An arginine on a strand of the target, a YCII-related domain-containing protein, stood out in a site built mostly from charged and hydrophobic helix residues. The binder was a 123-residue nanobody, numbered here sequentially along its chain. None of the designs was made or tested, and all structures and binding effects are computed predictions.

Target sequence: MFLLRATYNRPIEEVDQLLEGHKAWIMKNFDEGRILLTARQVPLTGGIILARGESAEEMWAMLEEDPFKSSGMADYEVLEYAPVRAAEGVEGLLED

Starting nanobody: QVQLVESGGGLVQAGGSLRLSCAASGRTYLIFIMAWFRQAPGKEREFVAAVDRGGRTEYADSVKGRFTISRDNAKNTVFLQMNSLKPEDTAVYYCAADLETLRRVRDSSVDYWGQGTQVTVSS

Modelled complex:
Amino acid sequence: MFLLRATYNRPIEEVDQLLEGHKAWIMKNFDEGRILLTARQVPLTGGIILARGESAEEMWAMLEEDPFKSSGMADYEVLEYAPVRAAEGVEGLLED
Amino acid sequence: QVQLVESGGGLVQAGGSLRLSCAASGRTYLIFIMAWFRQAPGKEREFVAAVDRGGRTEYADSVKGRFTISRDNAKNTVFLQMNSLKPEDTAVYYCAADLETLRRVRDSSVDYWGQGTQVTVSS
Repeated sequence: MFLLRATYNRPIEEVDQLLEGHKAWIMKNFDEGRILLTARQVPLTGGIILARGESAEEMWAMLEEDPFKSSGMADYEVLEYAPVRAAEGVEGLLED
Repeated sequence: QVQLVESGGGLVQAGGSLRLSCAASGRTYLIFIMAWFRQAPGKEREFVAAVDRGGRTEYADSVKGRFTISRDNAKNTVFLQMNSLKPEDTAVYYCAADLETLRRVRDSSVDYWGQGTQVTVSS
């Protein structure tokens, strides 16, 4: 399991111009089972993605297809984690 | 991908109330914002209200204090409670879904539209 943290390094108005491509990238990766959850940071300085994959290298390849990343308008951090416990109703978060 | 079906429209006297519902189906986990727009005959479609997945709301000034938007994430349903209705509220009301926005919801940013439900307020 991977946590992917985006941080915007440009004004929201500029990042917003890439939002259509970013939405398409999100939808594709949800459809293909690589993304489990997306979230907005509060305050809105970036986002968080929970993803499945076999390696950090796979995550970086997936992220390079995100217009936010490939344009340089967002920087990503990639953190691998092993799930330990999940609440009732979200046990699916424990599966790889 | 995502389908939106509105219900609850109809004819009501001025000062009355209606509750609109919109059920989302398909890939509903992709929806960040659900919203209502309306279009009166001969006018451009205008924003009415929006609610994000976290329950944060936004309203057009013309409906603030009279309309309440709410969302049941478990049922993938958004509601618009319309109180103190005026003849000027007469329009086709459209449910809208947006996968993500960095700014306020606009007609041009909406990813999915419903078919609309007629609301008619008689004087």

In trial 1, L102I yielded a binder predicted to grip the target less firmly than the starting design, the current lead. Leu102 in the nanobody's CDR3 loop had nestled against target Tyr8, Val15 and Asp16, whereas the variant could not be placed reliably. Isoleucine is similarly hydrophobic but branches nearer the backbone, so shape probably mattered here.

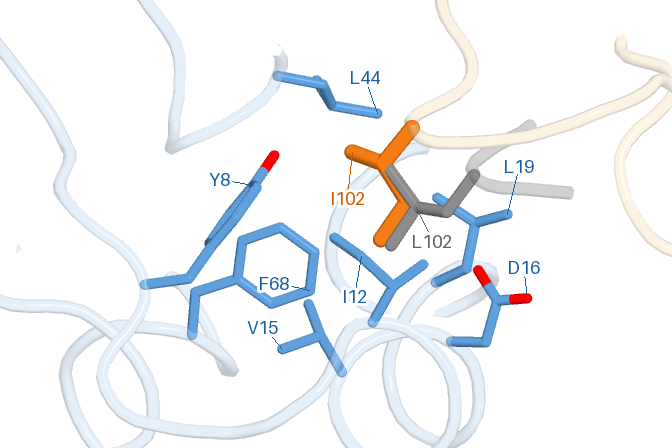
L102I is shown near target Tyr8, Val15 and Asp16, with the old side chain gray, the new one orange and target residues blue. Dashes in these pictures mark polar contacts in a single prediction; a bond that most other predictions lack is treated as absent in the text.

For R27H, F32E and T101M in trial 2, the predicted verdict was unfavorable. In CDR1, Arg27 had formed a salt bridge with target Asp31 and Phe32 had rested on target Arg40, while CDR3 Thr101 only grazed target Leu19 and Arg40. Glutamate could in principle pair with arginine, but no dependable complex emerged, and the loss could not be assigned to one substitution.

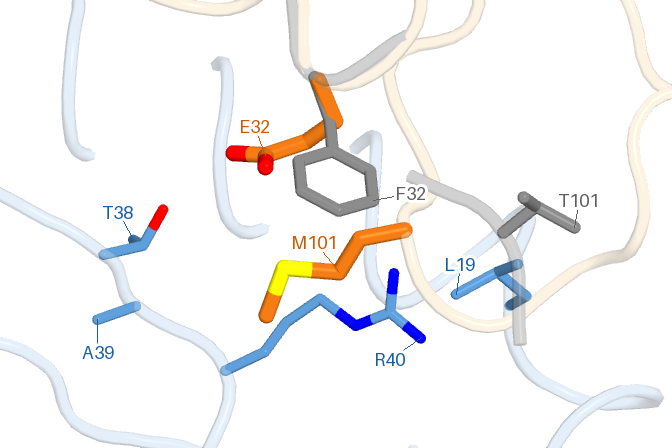
T101M and F32E are overlaid on the earlier design's pose, near target Leu19 and Arg40.

E100N, L102Q and R106Y weakened predicted binding in trial 3. Binder Glu100 had lain against target Leu19 and made a backbone hydrogen bond with target Lys23, while binder Arg106 only brushed target Asp16. The variant's position was uncertain. A polar glutamine in place of the hydrophobic Leu102 was one plausible cost among the three changes.

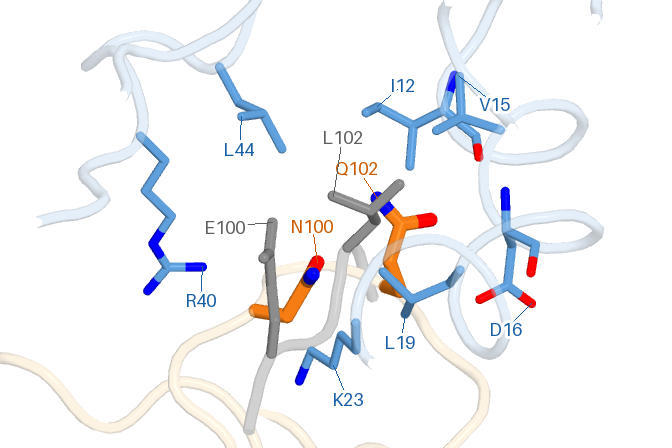
L102Q and E100N are shown with target Val15, Asp16, Leu19 and Lys23.

Trial 4 combined F32L, L102I and R103Y, giving a binder expected to hold less firmly than the current lead. Binder Arg103 had touched target Ile12 and formed a salt bridge with target Asp16, which tyrosine cannot do. The new contacts were unresolved, and since L102I had already fared worse alone, the result said little about the other two substitutions.

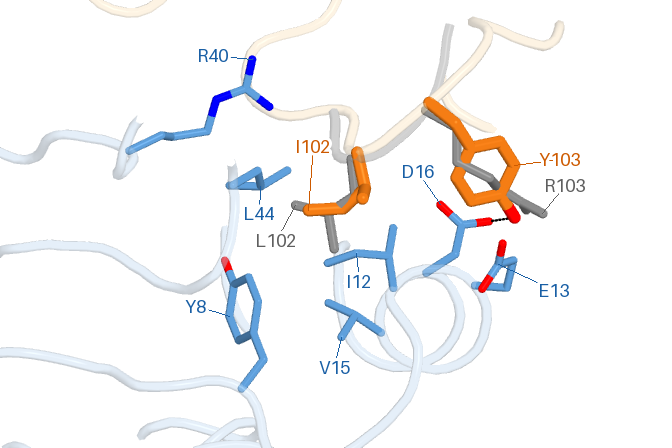
L102I and R103Y appear beside target Tyr8, Ile12, Val15 and Asp16.

The computed verdict on R27E and E100V in trial 5 was unfavorable. Binder Glu100 lost its charge near target Lys23, and an acid replaced the arginine that had paired with target Asp31. Repulsion from that aspartate may have contributed, though no trustworthy arrangement was available to show it.

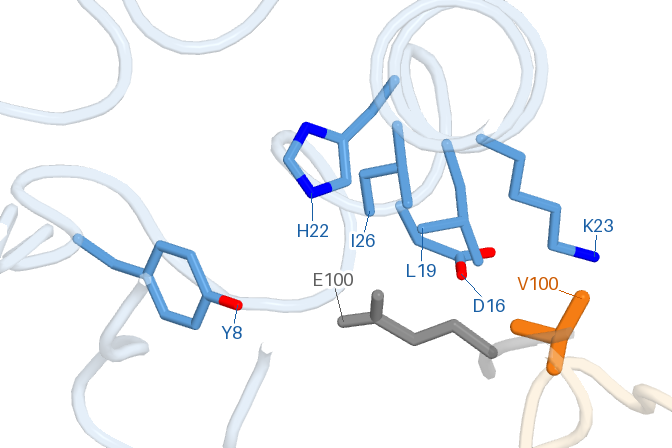
E100V is overlaid on the earlier design's pose, near target Leu19, His22 and Lys23.

In trial 6, R27Y and R103G weakened modelled binding. Both binder arginines had formed salt bridges, with target Asp31 and Asp16 respectively, and the variant had no well-defined placement. The lost charges or the flexibility of glycine could have been responsible.

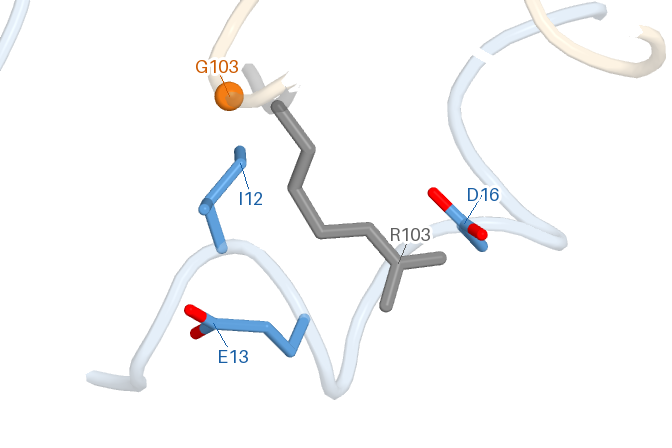
R103G is shown with target Ile12, Glu13 and Asp16.

L99T, in trial 7, produced a looser predicted grip than that of the current lead. Binder Leu99 had made a hydrophobic contact with target Met27. The variant's contacts could not be established, but threonine was probably too short and polar to cover the methionine as well.

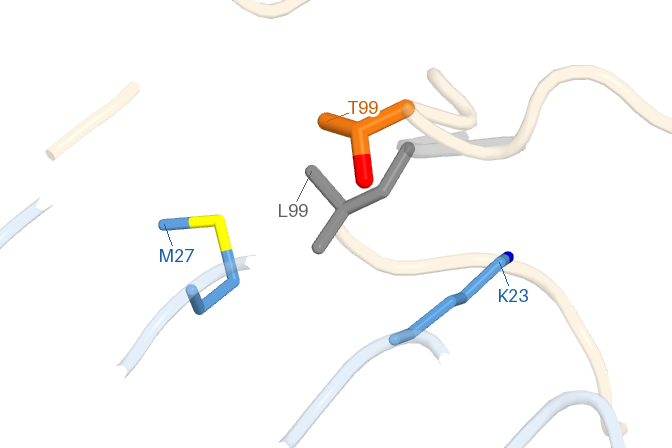
L99T appears next to target Lys23 and Met27.

For F32Y in trial 8, the predicted verdict was favorable. Binder Tyr32 lay against target Arg40 as phenylalanine had, and added a hydrogen bond to it. The hydroxyl thus appeared to supply a polar partner for the arginine without sacrificing the ring contact. This variant became the current lead.

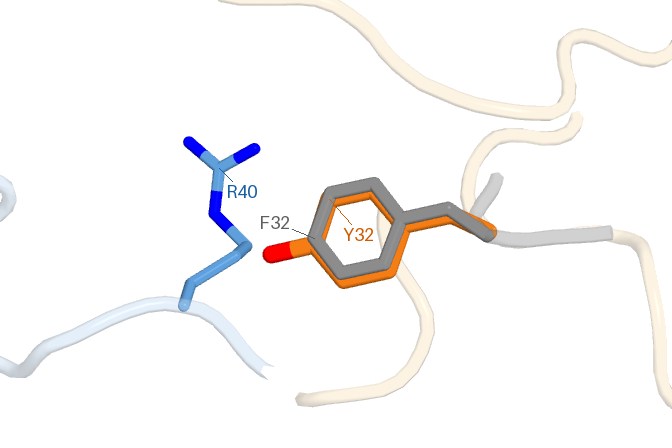
F32Y is shown beside target Arg40.

R103L and S109Q greatly weakened predicted binding in trial 9. In the current lead, Arg103 lay across target Ile12, Glu13 and Asp16, and Ser109 made a backbone hydrogen bond with target Lys23. The variant could not be positioned with confidence. Leucine may have suited the two acids poorly, although its effect was not separated from that of the glutamine.

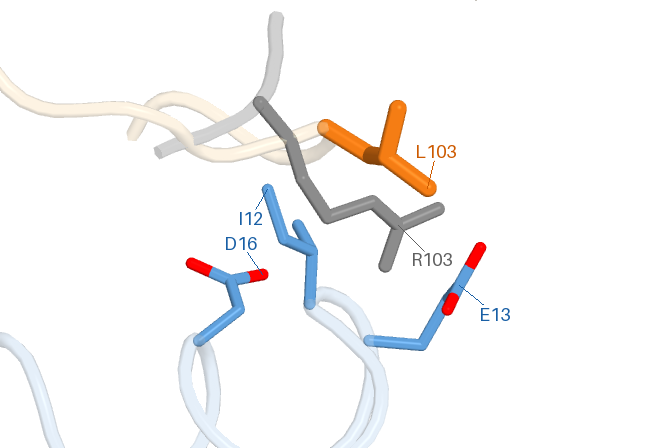
R103L is drawn with target Ile12, Glu13 and Asp16.

In trial 10, R106H gave a binder modelled to grip less firmly. Arg106 formed a salt bridge with target Asp16 in the current lead. No reliable geometry was obtained for the variant, but histidine, shorter and mostly uncharged, was unlikely to replace that pairing.

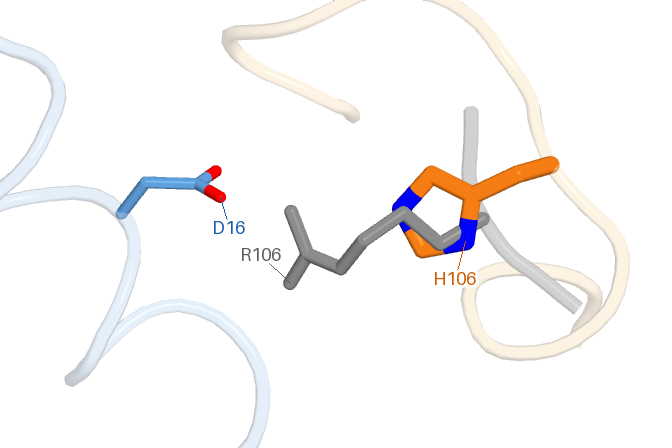
R106H appears with target Asp16.

The computed verdict on L99S in trial 11 was strongly unfavorable. The contact between binder Leu99 and target Met27 gave way to an ill-defined complex. Together with L99T, this suggested that small polar side chains could not stand in for leucine's hydrophobic bulk.

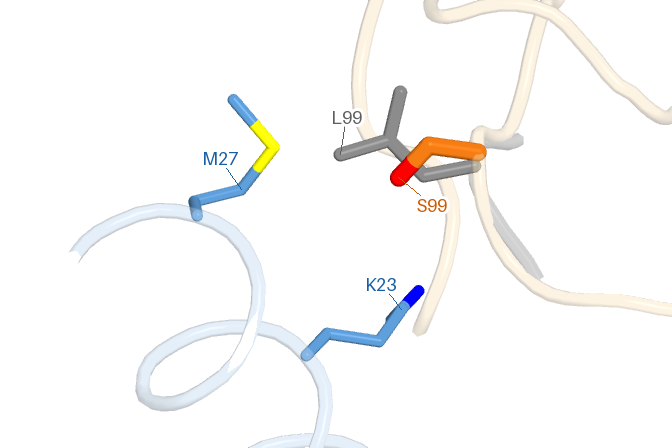
L99S is overlaid on the earlier design's pose, beside target Lys23 and Met27.

R103T and Y112F strengthened predicted binding in trial 12. Binder Thr103 kept the arginine's contacts with target Ile12, Glu13 and Asp16 and added a hydrogen bond to Asp16, while binder Leu102 gained contacts with target Ile12 and Phe68. A positive charge at 103 was therefore dispensable, perhaps because threonine offers both a methyl group and a hydroxyl to this mixed surface. Binder residue 112 had no persistent contact before or after, though an indirect contribution remained possible. Both substitutions were carried forward.

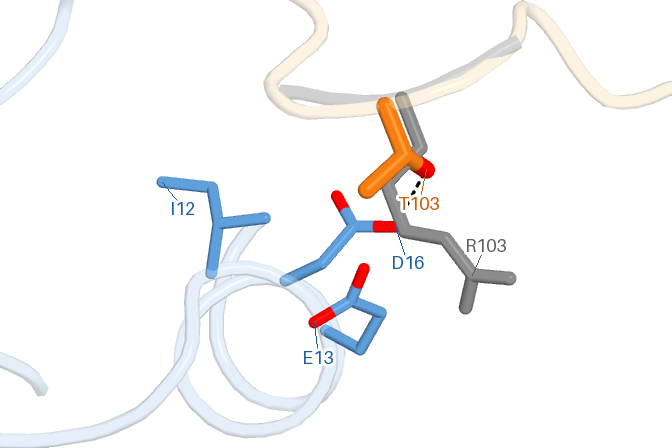
R103T is shown against target Ile12, Glu13 and Asp16.

Trial 13 introduced L102I, R106L and S108G, yielding a binder predicted to hold far less firmly than the current lead. Binder Leu102 had been surrounded by target Ile12, Val15, Asp16, Leu19 and Phe68. Binder Arg106 had paired with target Asp16, and binder Ser108 had scarcely reached target Glu20. The variant's binding mode was uncertain, but the decline agreed with the earlier single substitutions at 102 and 106.

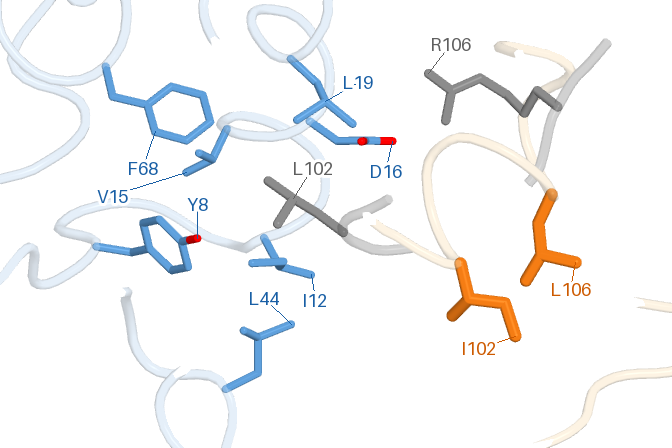
L102I and R106L are overlaid on the earlier design's pose, among target Ile12, Val15, Asp16, Leu19 and Phe68.

For L30I, D98Y and S109R in trial 14, the predicted verdict was strongly favorable. Binder Ile30 retained leucine's contact with target Met27. Binder Asp98 had formed a salt bridge with target Lys23, whereas Tyr98 made no lasting contact. Binder Arg109 lay against target Glu20, replacing serine's backbone hydrogen bond to Lys23. Elsewhere, binder Tyr29 and Leu99 gained contacts with target Phe30 and Lys23, respectively. Binder Arg106 lost its salt bridge to target Asp16, and binder Asp111 stopped pressing against target Lys23 but stayed paired with it by charge. Better packing and a more positive loop near Glu20 may have outweighed the losses, but no single substitution could be credited. All three entered the current lead.

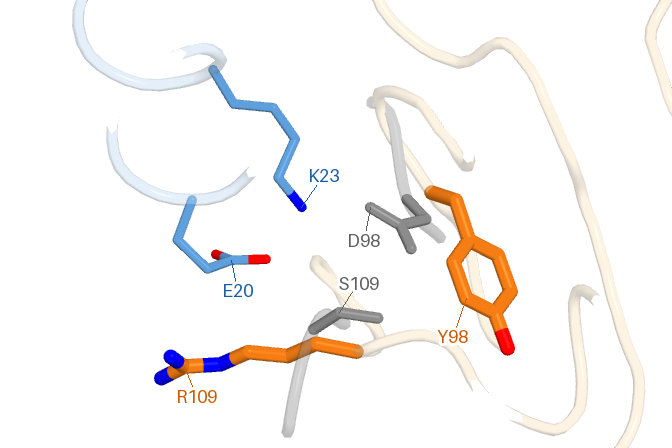
S109R and D98Y are shown with target Glu20 and Lys23.

Y32H greatly weakened modelled binding in trial 15. Binder Tyr32 had both leaned on target Arg40 and hydrogen-bonded to it, whereas the variant found no convincing placement. Histidine's smaller ring probably offered less surface than phenylalanine or tyrosine and lacked the reach of the tyrosine hydroxyl.

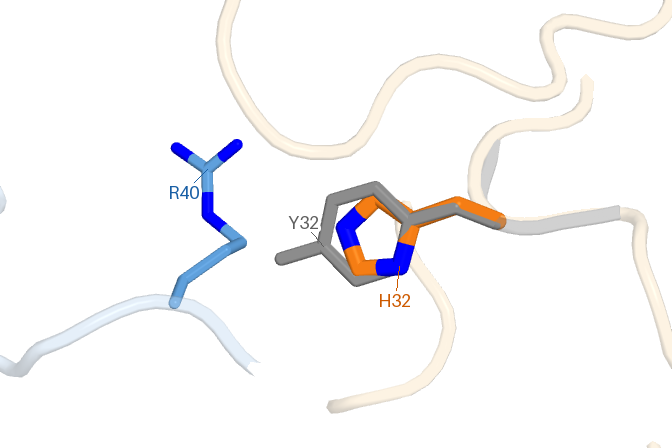
Y32H is overlaid on the earlier design's pose, next to target Arg40.

In trial 16, Y98A yielded a binder expected to grip far less firmly than the current lead. Binder Tyr98 had made no consistent target contact and the variant could not be placed reliably, so contacts did not explain the result. The side chain may instead have supported the shape of CDR3.

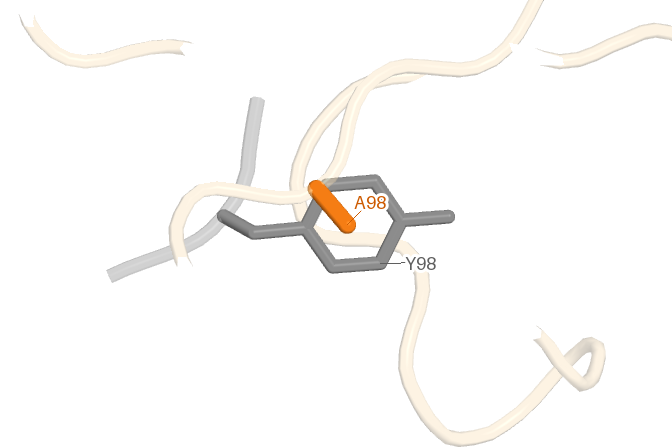
Y98A is shown with no target residue close enough to be drawn.

The best design overall was that of trial 14, which carried L30I, F32Y, D98Y, R103T, S109R and Y112F. It was predicted to bind far better than the starting nanobody, through a confidently modelled interface.

Final nanobody: QVQLVESGGGLVQAGGSLRLSCAASGRTYIIYIMAWFRQAPGKEREFVAAVDRGGRTEYADSVKGRFTISRDNAKNTVFLQMNSLKPEDTAVYYCAAYLETLTRVRDSRVDFWGQGTQVTVSS

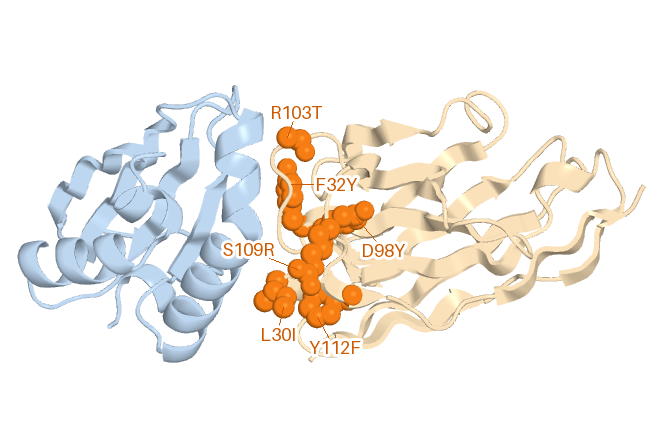
The whole final complex is shown with the target pale blue, the binder pale orange and the side chains that differ from the start as orange spheres.

Taken together, the predictions favored a binder with two hydrophobic anchors in CDR3: Leu99 against target Lys23 and Met27, and Leu102 among target Ile12, Val15, Asp16 and Leu19. They also favored tyrosine at binder position 32, offering a ring and a hydroxyl to target Arg40. In the final model, that arginine also formed a salt bridge with binder Glu100 and a backbone hydrogen bond with binder Thr101. Around this center, binder Arg27 and Asp111 paired with target Asp31 and Lys23, and binder Tyr29 and Ile30 covered target Phe30 and Met27. The binder's Thr103 hydroxyl at target Asp16, its Arg109 beside target Glu20 and its Tyr98 belonged to favorable combinations, although none was introduced alone.

The clearest things to avoid in the binder, each predicted to weaken binding by itself, were small polar residues at 99, isoleucine at 102, histidine at 32 or 106, and alanine in place of Tyr98. Variants that replaced binder Arg27 or Glu100 also fared worse, but always carried other substitutions, so the predictions supported keeping those charges more tentatively.